# Mutations in a minibinder against a cyanobacterial MerR-type protein

The binder covered a mostly helical surface, together with an adjoining loop and strand, on an HTH merR-type domain-containing protein from Cyanobacteriota.

Target sequence: MIAVVKQVCCEVSSPKKLLKIGELAKQTDVAVGTIRYYEGLGLIKPVERSESGYRYYDCEAINRLQFIKKAQSLQFSLSEIQQVLGIRSQGDPACPLVRDLLKQKIAHLEKQIYRMKELKDELEAYQQRWENRPLDNPCNKELCSLIEEVACSDIPVHNFRDS

Starting minibinder, 81 residues: GLRATIELVARERQRLNRQWRAVGRAEEAALARGEETQQLADPYAALFPRINILTQILKDLREQPDPAAYQAVADYFAAQQ

Computed backbone of the complex, before any changes:
């Protein structure tokens, strides 16, 4: 017997409580425009529409919005969240995909940390090597003798500005 | 260069996102007055495809800035003329 994770939205309340988009937004603390955007992406679906265009949502929409907020707090992209919810909509468990995505995010962060540490160590080595160097003679044509001694190709390039 | 291209595309996406949020605020205000909001569906539909394609272009430029990514930028802005 698999333990069921408790869903909070619709336990003992009304049998079919429908929410308009404004009520959904208030209850989940998600702006109406954001809900509309998620609907465009297929992350949220109304259960019905009135003739006048009102969208009606059920407790499943609440659960999906809360799920999206939690996943984004772990740095999952909307594209990754689409994949997760797509697997669930097919009736399959999403756990294997979520585990794989999390592993990839951790591995990516570890690589970035390593590159940043490598750059820091190189800068510290130059700092130590340059600490007691005499000043350049301003009459020489060098721009800066410290920088000019750096070997071109052996220093890892780090793109802090691009992130 | 690449940085300038990313900034150009990001600025356009941000402009469209501001329009999207303004439509959302207008819908929220109409709902608070008890009004129908079906008239606001068309502004979202006009914005959604443009925001999506710019989002994909930014992803491509940041992850794999090849000639196809630059061509997509050129195609997008040419279509806006």
């Amino acid at each position: 017997m698999i333990a069921v994770v408790k869903q909070v939205c619709c336990e003992v309340s009304s049998p079919k409580k429908l929410l308009k988009i404004g009520e959904l937004a208030k209850q989940t603390d998600v702006a109406v425009g954001t809900i509309r955007y998620y609907e465009g992406l297929g992350l949220i679906k109304p259960v019905e529409r009135s003739e006048s265009g009102y969208r009606y949502y059920d407790c499943e929409a609440i659960n999906r919005l809360q799920f999206i907020k939690k996943a984004q707090s772990l740095q999952f992209s909307l594209s990754e969240i689409q994949q997760v919810l797509g697997i669930r909509s097919q009736g399959d468990p999403a756990c294997p995909l979520v585990r794989d995505l999390l592993k990839q995010k951790i591995a990516h962060l570890e690589k970035q940390i390593y590159r940043m540490k490598e750059l820091k160590d190189e800068l510290e080595a130059y700092q130590q090597r340059w600490e007691n160097r005499p000043l350049d003679n301003p009459c020489n044509k060098e721009l800066c003798s410290l920088i000019e001694e750096v070997a071109c190709s052996d220093i890892p390039v780090h793109n802090f500005r691009d992130s | 260069g690449l940085r300038a291209t990313i900034e150009l595309v990001a600025r356009e996406r941000q402009r469209l996102n501001r329009q999207w949020r303004a439509v959302g605020r207008a819908e929220e205000a109409a709902l608070a007055r008890g009004e129908e909001t079906q008239q606001l569906a068309d502004p979202y539909a006009a914005l959604f495809p443009r925001i999506n394609i710019l989002t994909q272009i930014l992803k491509d430029l940041r992850e794999q800035p090849d000639p196809a990514a630059y061509q997509a930028v050129a195609d997008y802005f040419a279509a806006q003329q």

The helical part of the site included target V32, G33, T34, R36, Y37, G40 and L41, while the loop and strand supplied E51 to Y54. From the binder's first helix, W20 lay across target G33, R36 and Y37, and E27 and E28 met target V32. Binder E36, in the connecting loop, rested on target Y54. The second helix brought Q38 to target S52, Y44 to target R36, and F48 and I51 to target Y37. All structures and binding outcomes here were computed from modelled complexes, not measured.

Design 1. According to the structural model, E36M greatly decreased binding relative to the starting design. The loop glutamate had rested against target Y54, whereas the methionine variant could not be placed reliably on the target. Methionine often suits an aromatic neighbour, so the lost charge or polarity may have mattered in this setting. The starting design was kept.

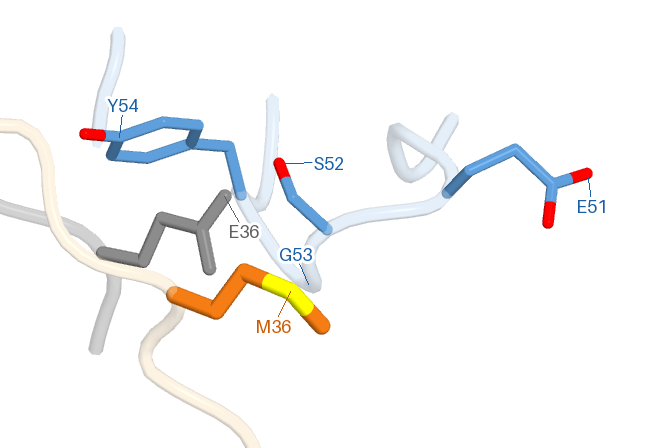
Binder E36M, overlaid on the earlier pose near target S52, G53 and Y54, with the old side chain gray, the new one orange and target residues blue. Dashes in these pictures mark polar contacts in a single prediction; only those that persist from model to model count as bonds in the text.

Design 2. With Q38G applied to the binder, predicted binding went down. The glutamine had leaned on target S52, but glycine only grazed target S52, G53 and Y54. Removing the side chain probably cost packing and may also have loosened the start of the second helix. The mutation was dropped.

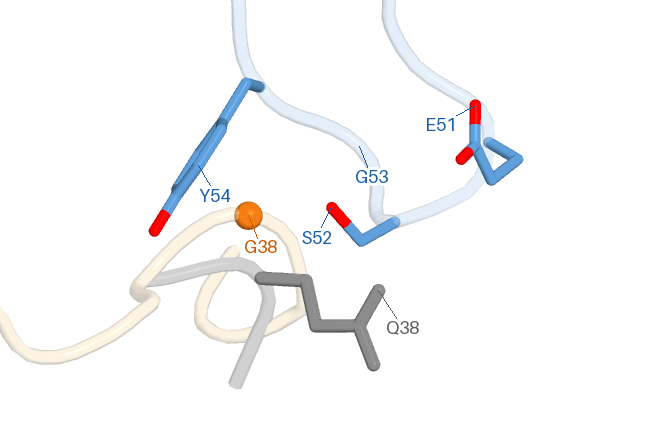
Binder Q38G beside target E51, S52, G53 and Y54.

Design 3. N17F versus the best design so far: stronger, as modelled. The asparagine had made no lasting contact, while phenylalanine settled against target Y37. The larger, nonpolar ring plausibly extended the cover that binder W20, F48 and I51 already gave that tyrosine. N17F was carried forward.

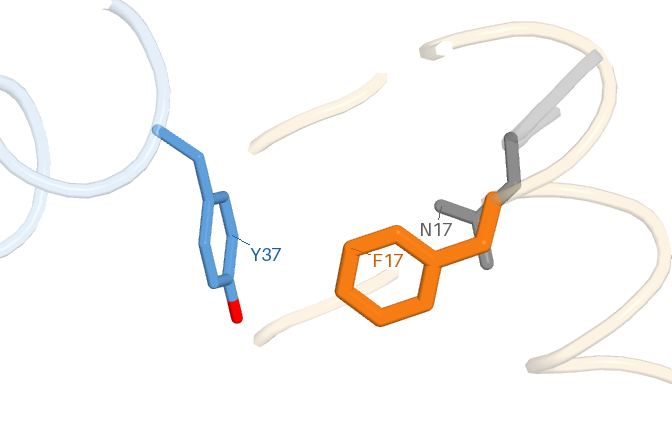
Binder N17F beside target Y37.

Design 4. When introduced into this binder, E27Q severely impaired predicted binding. The glutamate had touched target V32 and formed a salt bridge with target R36, and no dependable arrangement of the complex emerged without it. Glutamine has nearly the same size and shape but is neutral, which pointed to the negative charge as the important feature. Design 3 remained the best design so far.

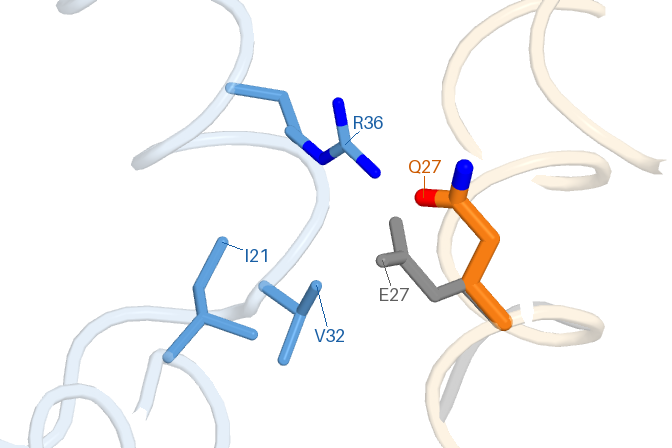
Binder E27Q, overlaid on the earlier pose near target I21, V32 and R36.

Design 5. With E27A swapped in, the binder ended up much weaker in the prediction than design 3. Its position on the target became uncertain. Alanine offers neither a charge to pair with target R36 nor much reach toward target V32, so the result fitted a need for an acidic side chain. Binder E27 stayed.

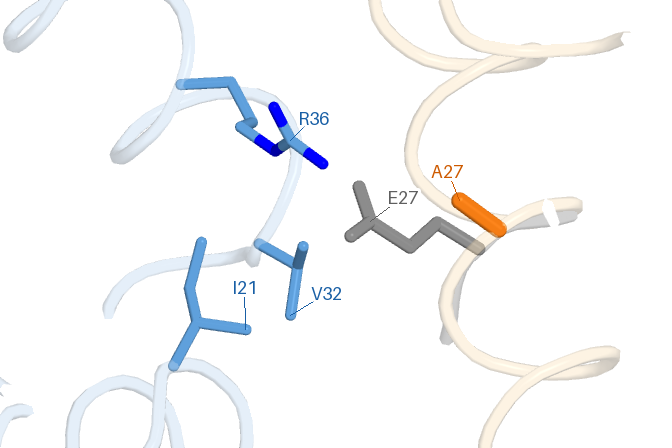
Binder E27A on the earlier pose, with target I21, V32 and R36.

Design 6. E28L, within the binding region, strongly disfavored modelled binding and was set aside. The glutamate had lain against target V32 and hydrogen-bonded to its backbone; the leucine variant had no well-defined placement. Leucine could in principle pack against a valine, but its side chain cannot hydrogen-bond, which may explain the loss in this pose.

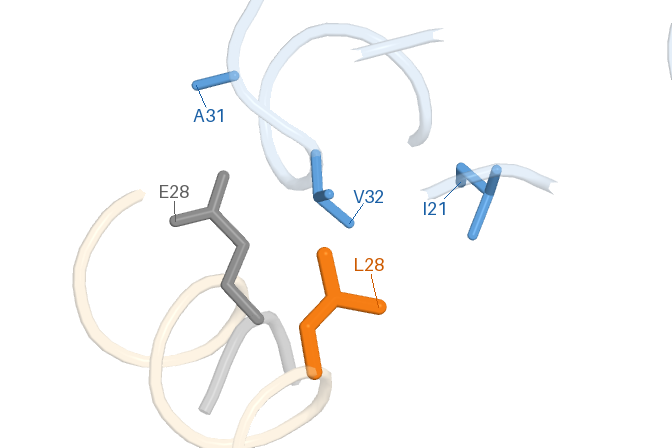
Binder E28L, overlaid on the earlier pose near target I21, A31 and V32.

Design 7. According to the structural model, E36L+Q39T sharply decreased binding, and design 3 was retained. There, binder E36 both contacted and hydrogen-bonded to target Y54, while binder Q39 had no stable partner. The double mutant gave no trustworthy complex. A nonpolar residue at position 36 echoed design 1, although threonine, a poor helix former, could have contributed too.

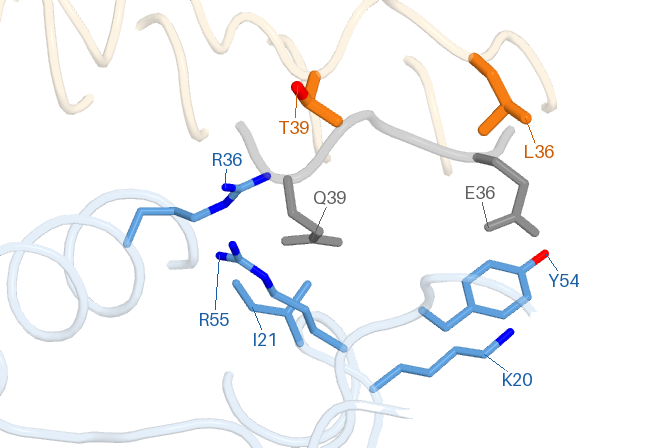
Binder E36L+Q39T on the earlier pose, with target K20, I21, R36, Y54 and R55.

Design 8. When E27W was applied to design 3, expected binding went far down, so it was not kept. The salt bridge to target R36 was no longer possible, and the binder's placement was unresolved. The bulky ring may also have crowded target V32. Still, small, similar-sized and large replacements had all fared badly, and the missing charge was the simplest shared explanation.

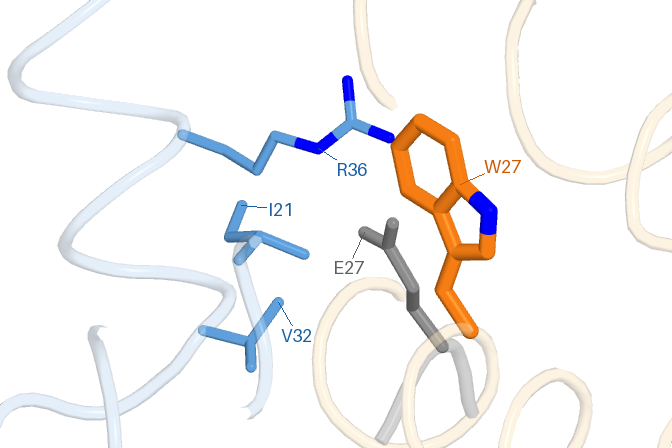
Binder E27W, overlaid on the earlier pose near target I21, V32 and R36.

Design 9. W20Y versus the best design so far: predicted to be much weaker. The tryptophan had spanned target R36 and Y37 while hydrogen-bonding to the backbone of target G33. With tyrosine, the model found no convincing fit. An aromatic ring alone was apparently insufficient, perhaps because the indole combines a broad face with a well-placed NH donor. Binder W20 was retained.

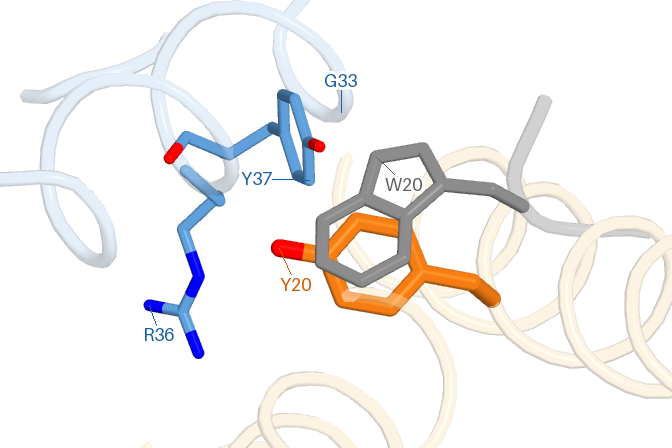
Binder W20Y beside target G33, R36 and Y37.

Design 10. When introduced into design 3, R21Q+N52E improved predicted binding. Binder R21 had lacked a consistent contact, whereas Q21 sat against target G33 and hydrogen-bonded to both the backbone and side chain of target T34. Binder N52 had only brushed target Y37 and L41, whereas E52 packed against that tyrosine and hydrogen-bonded to it. The pose also shifted. Binder R13 gained a hydrogen bond to target Y37, and target Y54 now met binder L31 and hydrogen-bonded to the backbone of binder E35. In exchange, binder E28 lost its hydrogen bond to target V32, and binder E36 lost its bond and packing with target Y54. Better-matched polar groups may have driven the gain, but neither mutation could be credited alone. Both were carried forward with N17F.

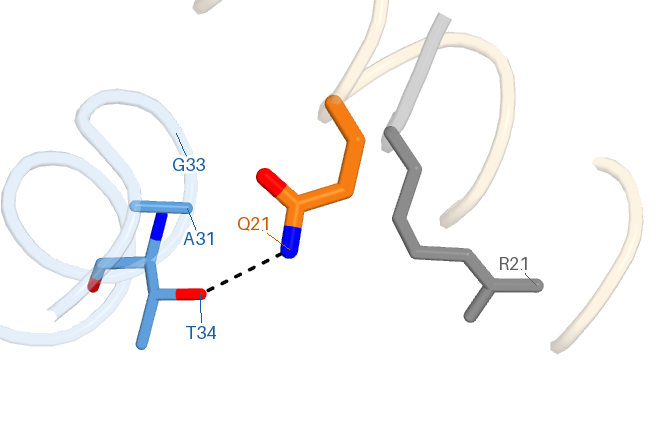
Binder R21Q beside target A31, G33 and T34.

Design 11. With E35A+E52F swapped in, the binder ended up far weaker than design 10 in the model, and the pair was dropped. No reliable bound position remained. Phenylalanine cannot reproduce the hydrogen bond from binder E52 to target Y37. Binder E35 had bonded to target Y54 through its backbone, which alanine retains, so position 52 seemed the likelier cause, though the two were not separated.

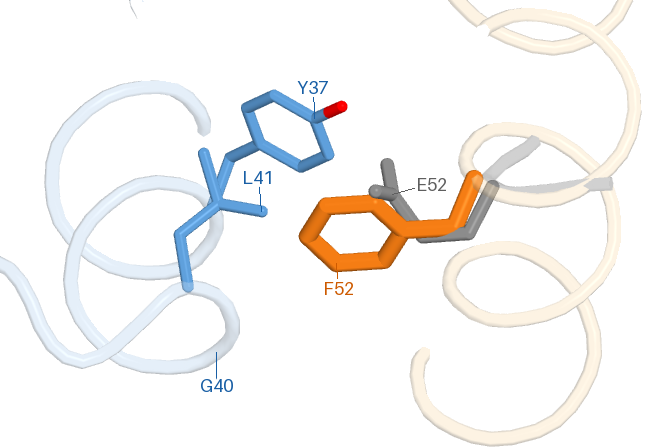
Binder E52F, overlaid on the earlier pose near target Y37, G40 and L41.

Design 12. F17M, within the binding region, had a roughly neutral influence on predicted binding. Methionine lay against target Y37 just as phenylalanine had. This suggested that the position needed a sizeable nonpolar side chain, not necessarily a ring. Design 10, with F17, remained the best design so far.

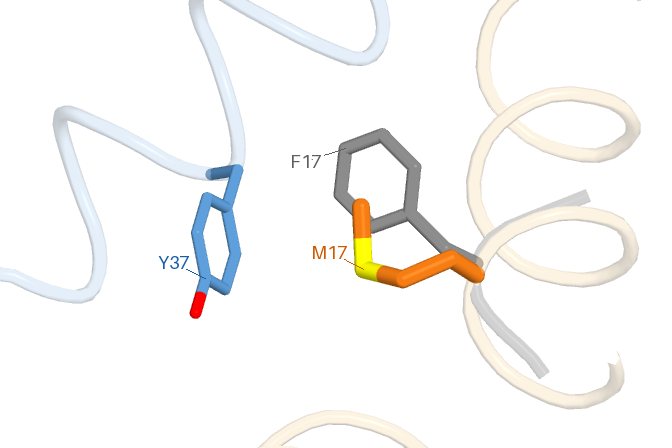
Binder F17M beside target Y37.

Design 13. According to the structural model, G24Y+E63Q greatly decreased binding, and neither mutation was kept. Binder G24 had lightly touched target V32 and G33, while binder E63 had made no regular contact. The variant's docking was uncertain. A tyrosine probably did not fit where the first helix passed so close to the target, but an effect of E63Q could not be excluded.

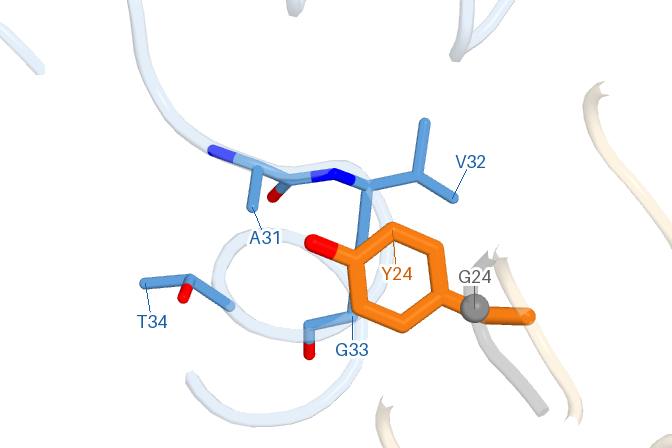
Binder G24Y on the earlier pose, with target A31, V32, G33 and T34.

Design 14. With L31F applied to design 10, computed binding went down. The leucine had rested on target Y54, but phenylalanine lay against target K20, G22 and E23 instead. Binder E36 picked up packing and a backbone hydrogen bond with target Y54, while binder Q21 and E52 lost their packing on target G33 and Y37, respectively. The larger ring seemed to draw the binder away from more useful contacts, and it was not adopted.

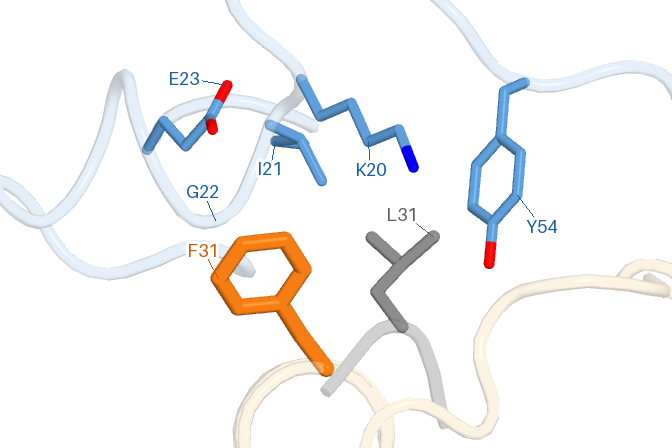
Binder L31F among target K20, G22, E23 and Y54.

Design 15. L31Y versus the best design so far: weaker, by prediction. Tyrosine likewise left target Y54 for target K20, G22 and E23, and binder E36 again moved against target Y54. Binder Q21 and E52 lost the same packing as before, and Q21 also lost its hydrogen bond to the side chain of target T34. Both aromatic variants suggested that the smaller leucine better suited the rest of the interface, and it stayed.

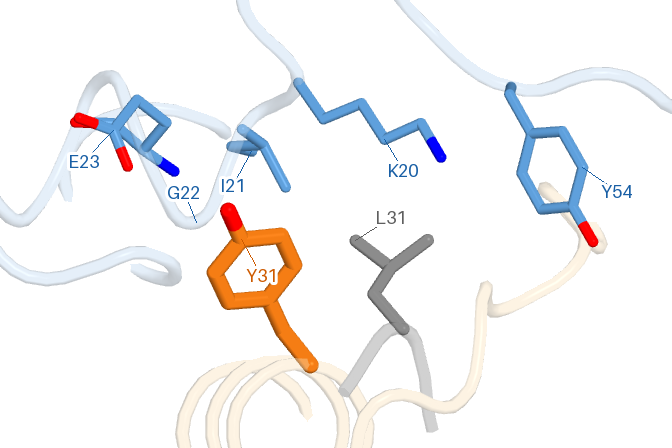
Binder L31Y among target K20, G22, E23 and Y54.

Design 16. When introduced into this binder, Y44M heavily impaired modelled binding, leaving design 10 in place. The tyrosine had lain against target R36, the salt-bridge partner of binder E27, and the methionine variant could not be positioned with any certainty. A flat aromatic face can support an arginine through stacking or cation–π attraction, which a flexible methionine probably could not replace.

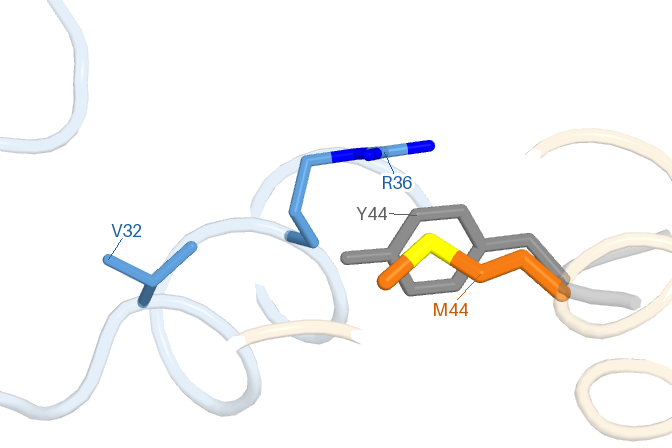
Binder Y44M beside target V32 and R36.

Design 17. With G34I swapped in, the binder was predicted to end up much weaker than design 10. This loop glycine had only skimmed target Y54, so its contacts did not explain why the variant lacked a clear binding mode. Glycine can adopt backbone angles that branched isoleucine cannot, and the turn between the helices may have depended on them. Binder G34 was kept.

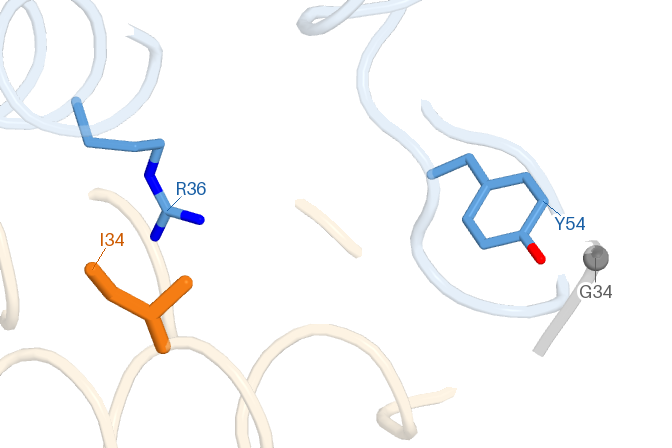
Binder G34I, overlaid on the earlier pose near target R36 and Y54.

Design 18. E36M+Q38N, within the binding region, disfavored predicted binding relative to design 10 and was not retained. Binder M36 packed against target Y54, which E36 had scarcely reached in the shifted pose, but binder L31 lost its hold on that ring. Binder N38 kept the hydrogen bond to the backbone of target S52, while its packing moved from that serine to target G53. Binder E28 regained its bond to the backbone of target V32, and binder Q21 lost its packing on target G33 and its bond to the side chain of target T34. The new contacts apparently did not repay the losses, which could not be assigned to either mutation alone.

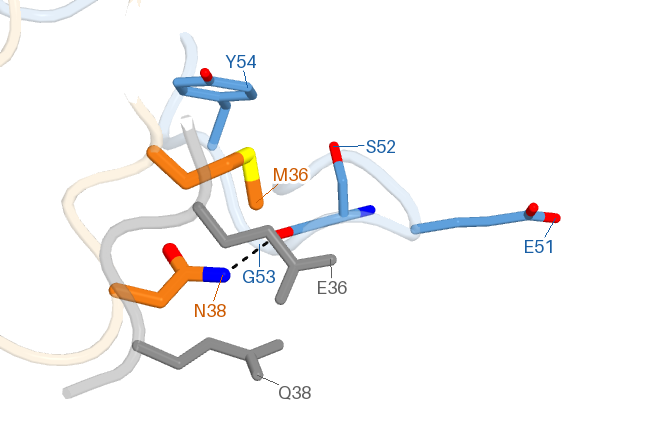
Binder E36M+Q38N beside target E51, S52, G53 and Y54.

The best design overall was design 10, carrying N17F+R21Q+N52E. It was predicted to bind far better than the start, and its interface was modelled with confidence.

Final sequence: GLRATIELVARERQRLFRQWQAVGRAEEAALARGEETQQLADPYAALFPRIEILTQILKDLREQPDPAAYQAVADYFAAQQ

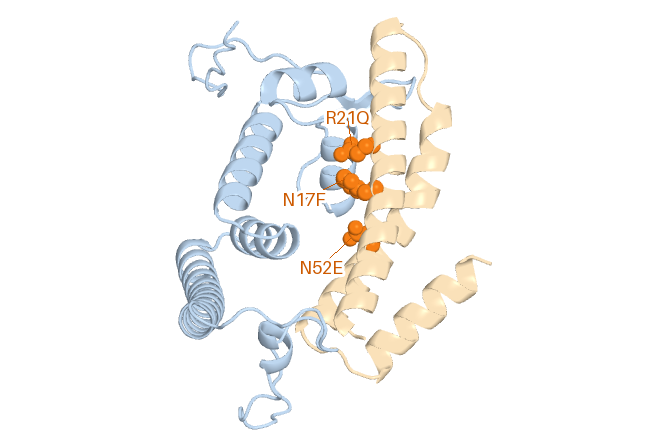
The whole final complex, with the target pale blue, the binder pale orange and the side chains that differ from the start as orange spheres.

The predictions favored a binder that surrounded target Y37 with both nonpolar and polar partners. Binder W20, F48, I51 and either phenylalanine or methionine at position 17 supplied packing, while R13 and E52 supplied hydrogen bonds; R13, F48 and I51 were never varied. Target R36 was best served by a negative charge at binder position 27, tyrosine at 44 and tryptophan at 20, which also bonded to the backbone of target G33. Binder Q21, favored together with E52, matched target T34. Toward the other end of the site, the models preferred binder E28 against target V32, binder L31 against target Y54 and binder Q38 against target S52.

The predictions argued against removing the charge at binder position 27, putting tyrosine at 20, leucine at 28 or methionine at 44, placing an aromatic ring at 31, or stripping the side chain from 38. They also disfavored nonpolar residues at binder position 36 and bulky replacements for binder G34 and G24, although the evidence for G24 came only from a double mutant.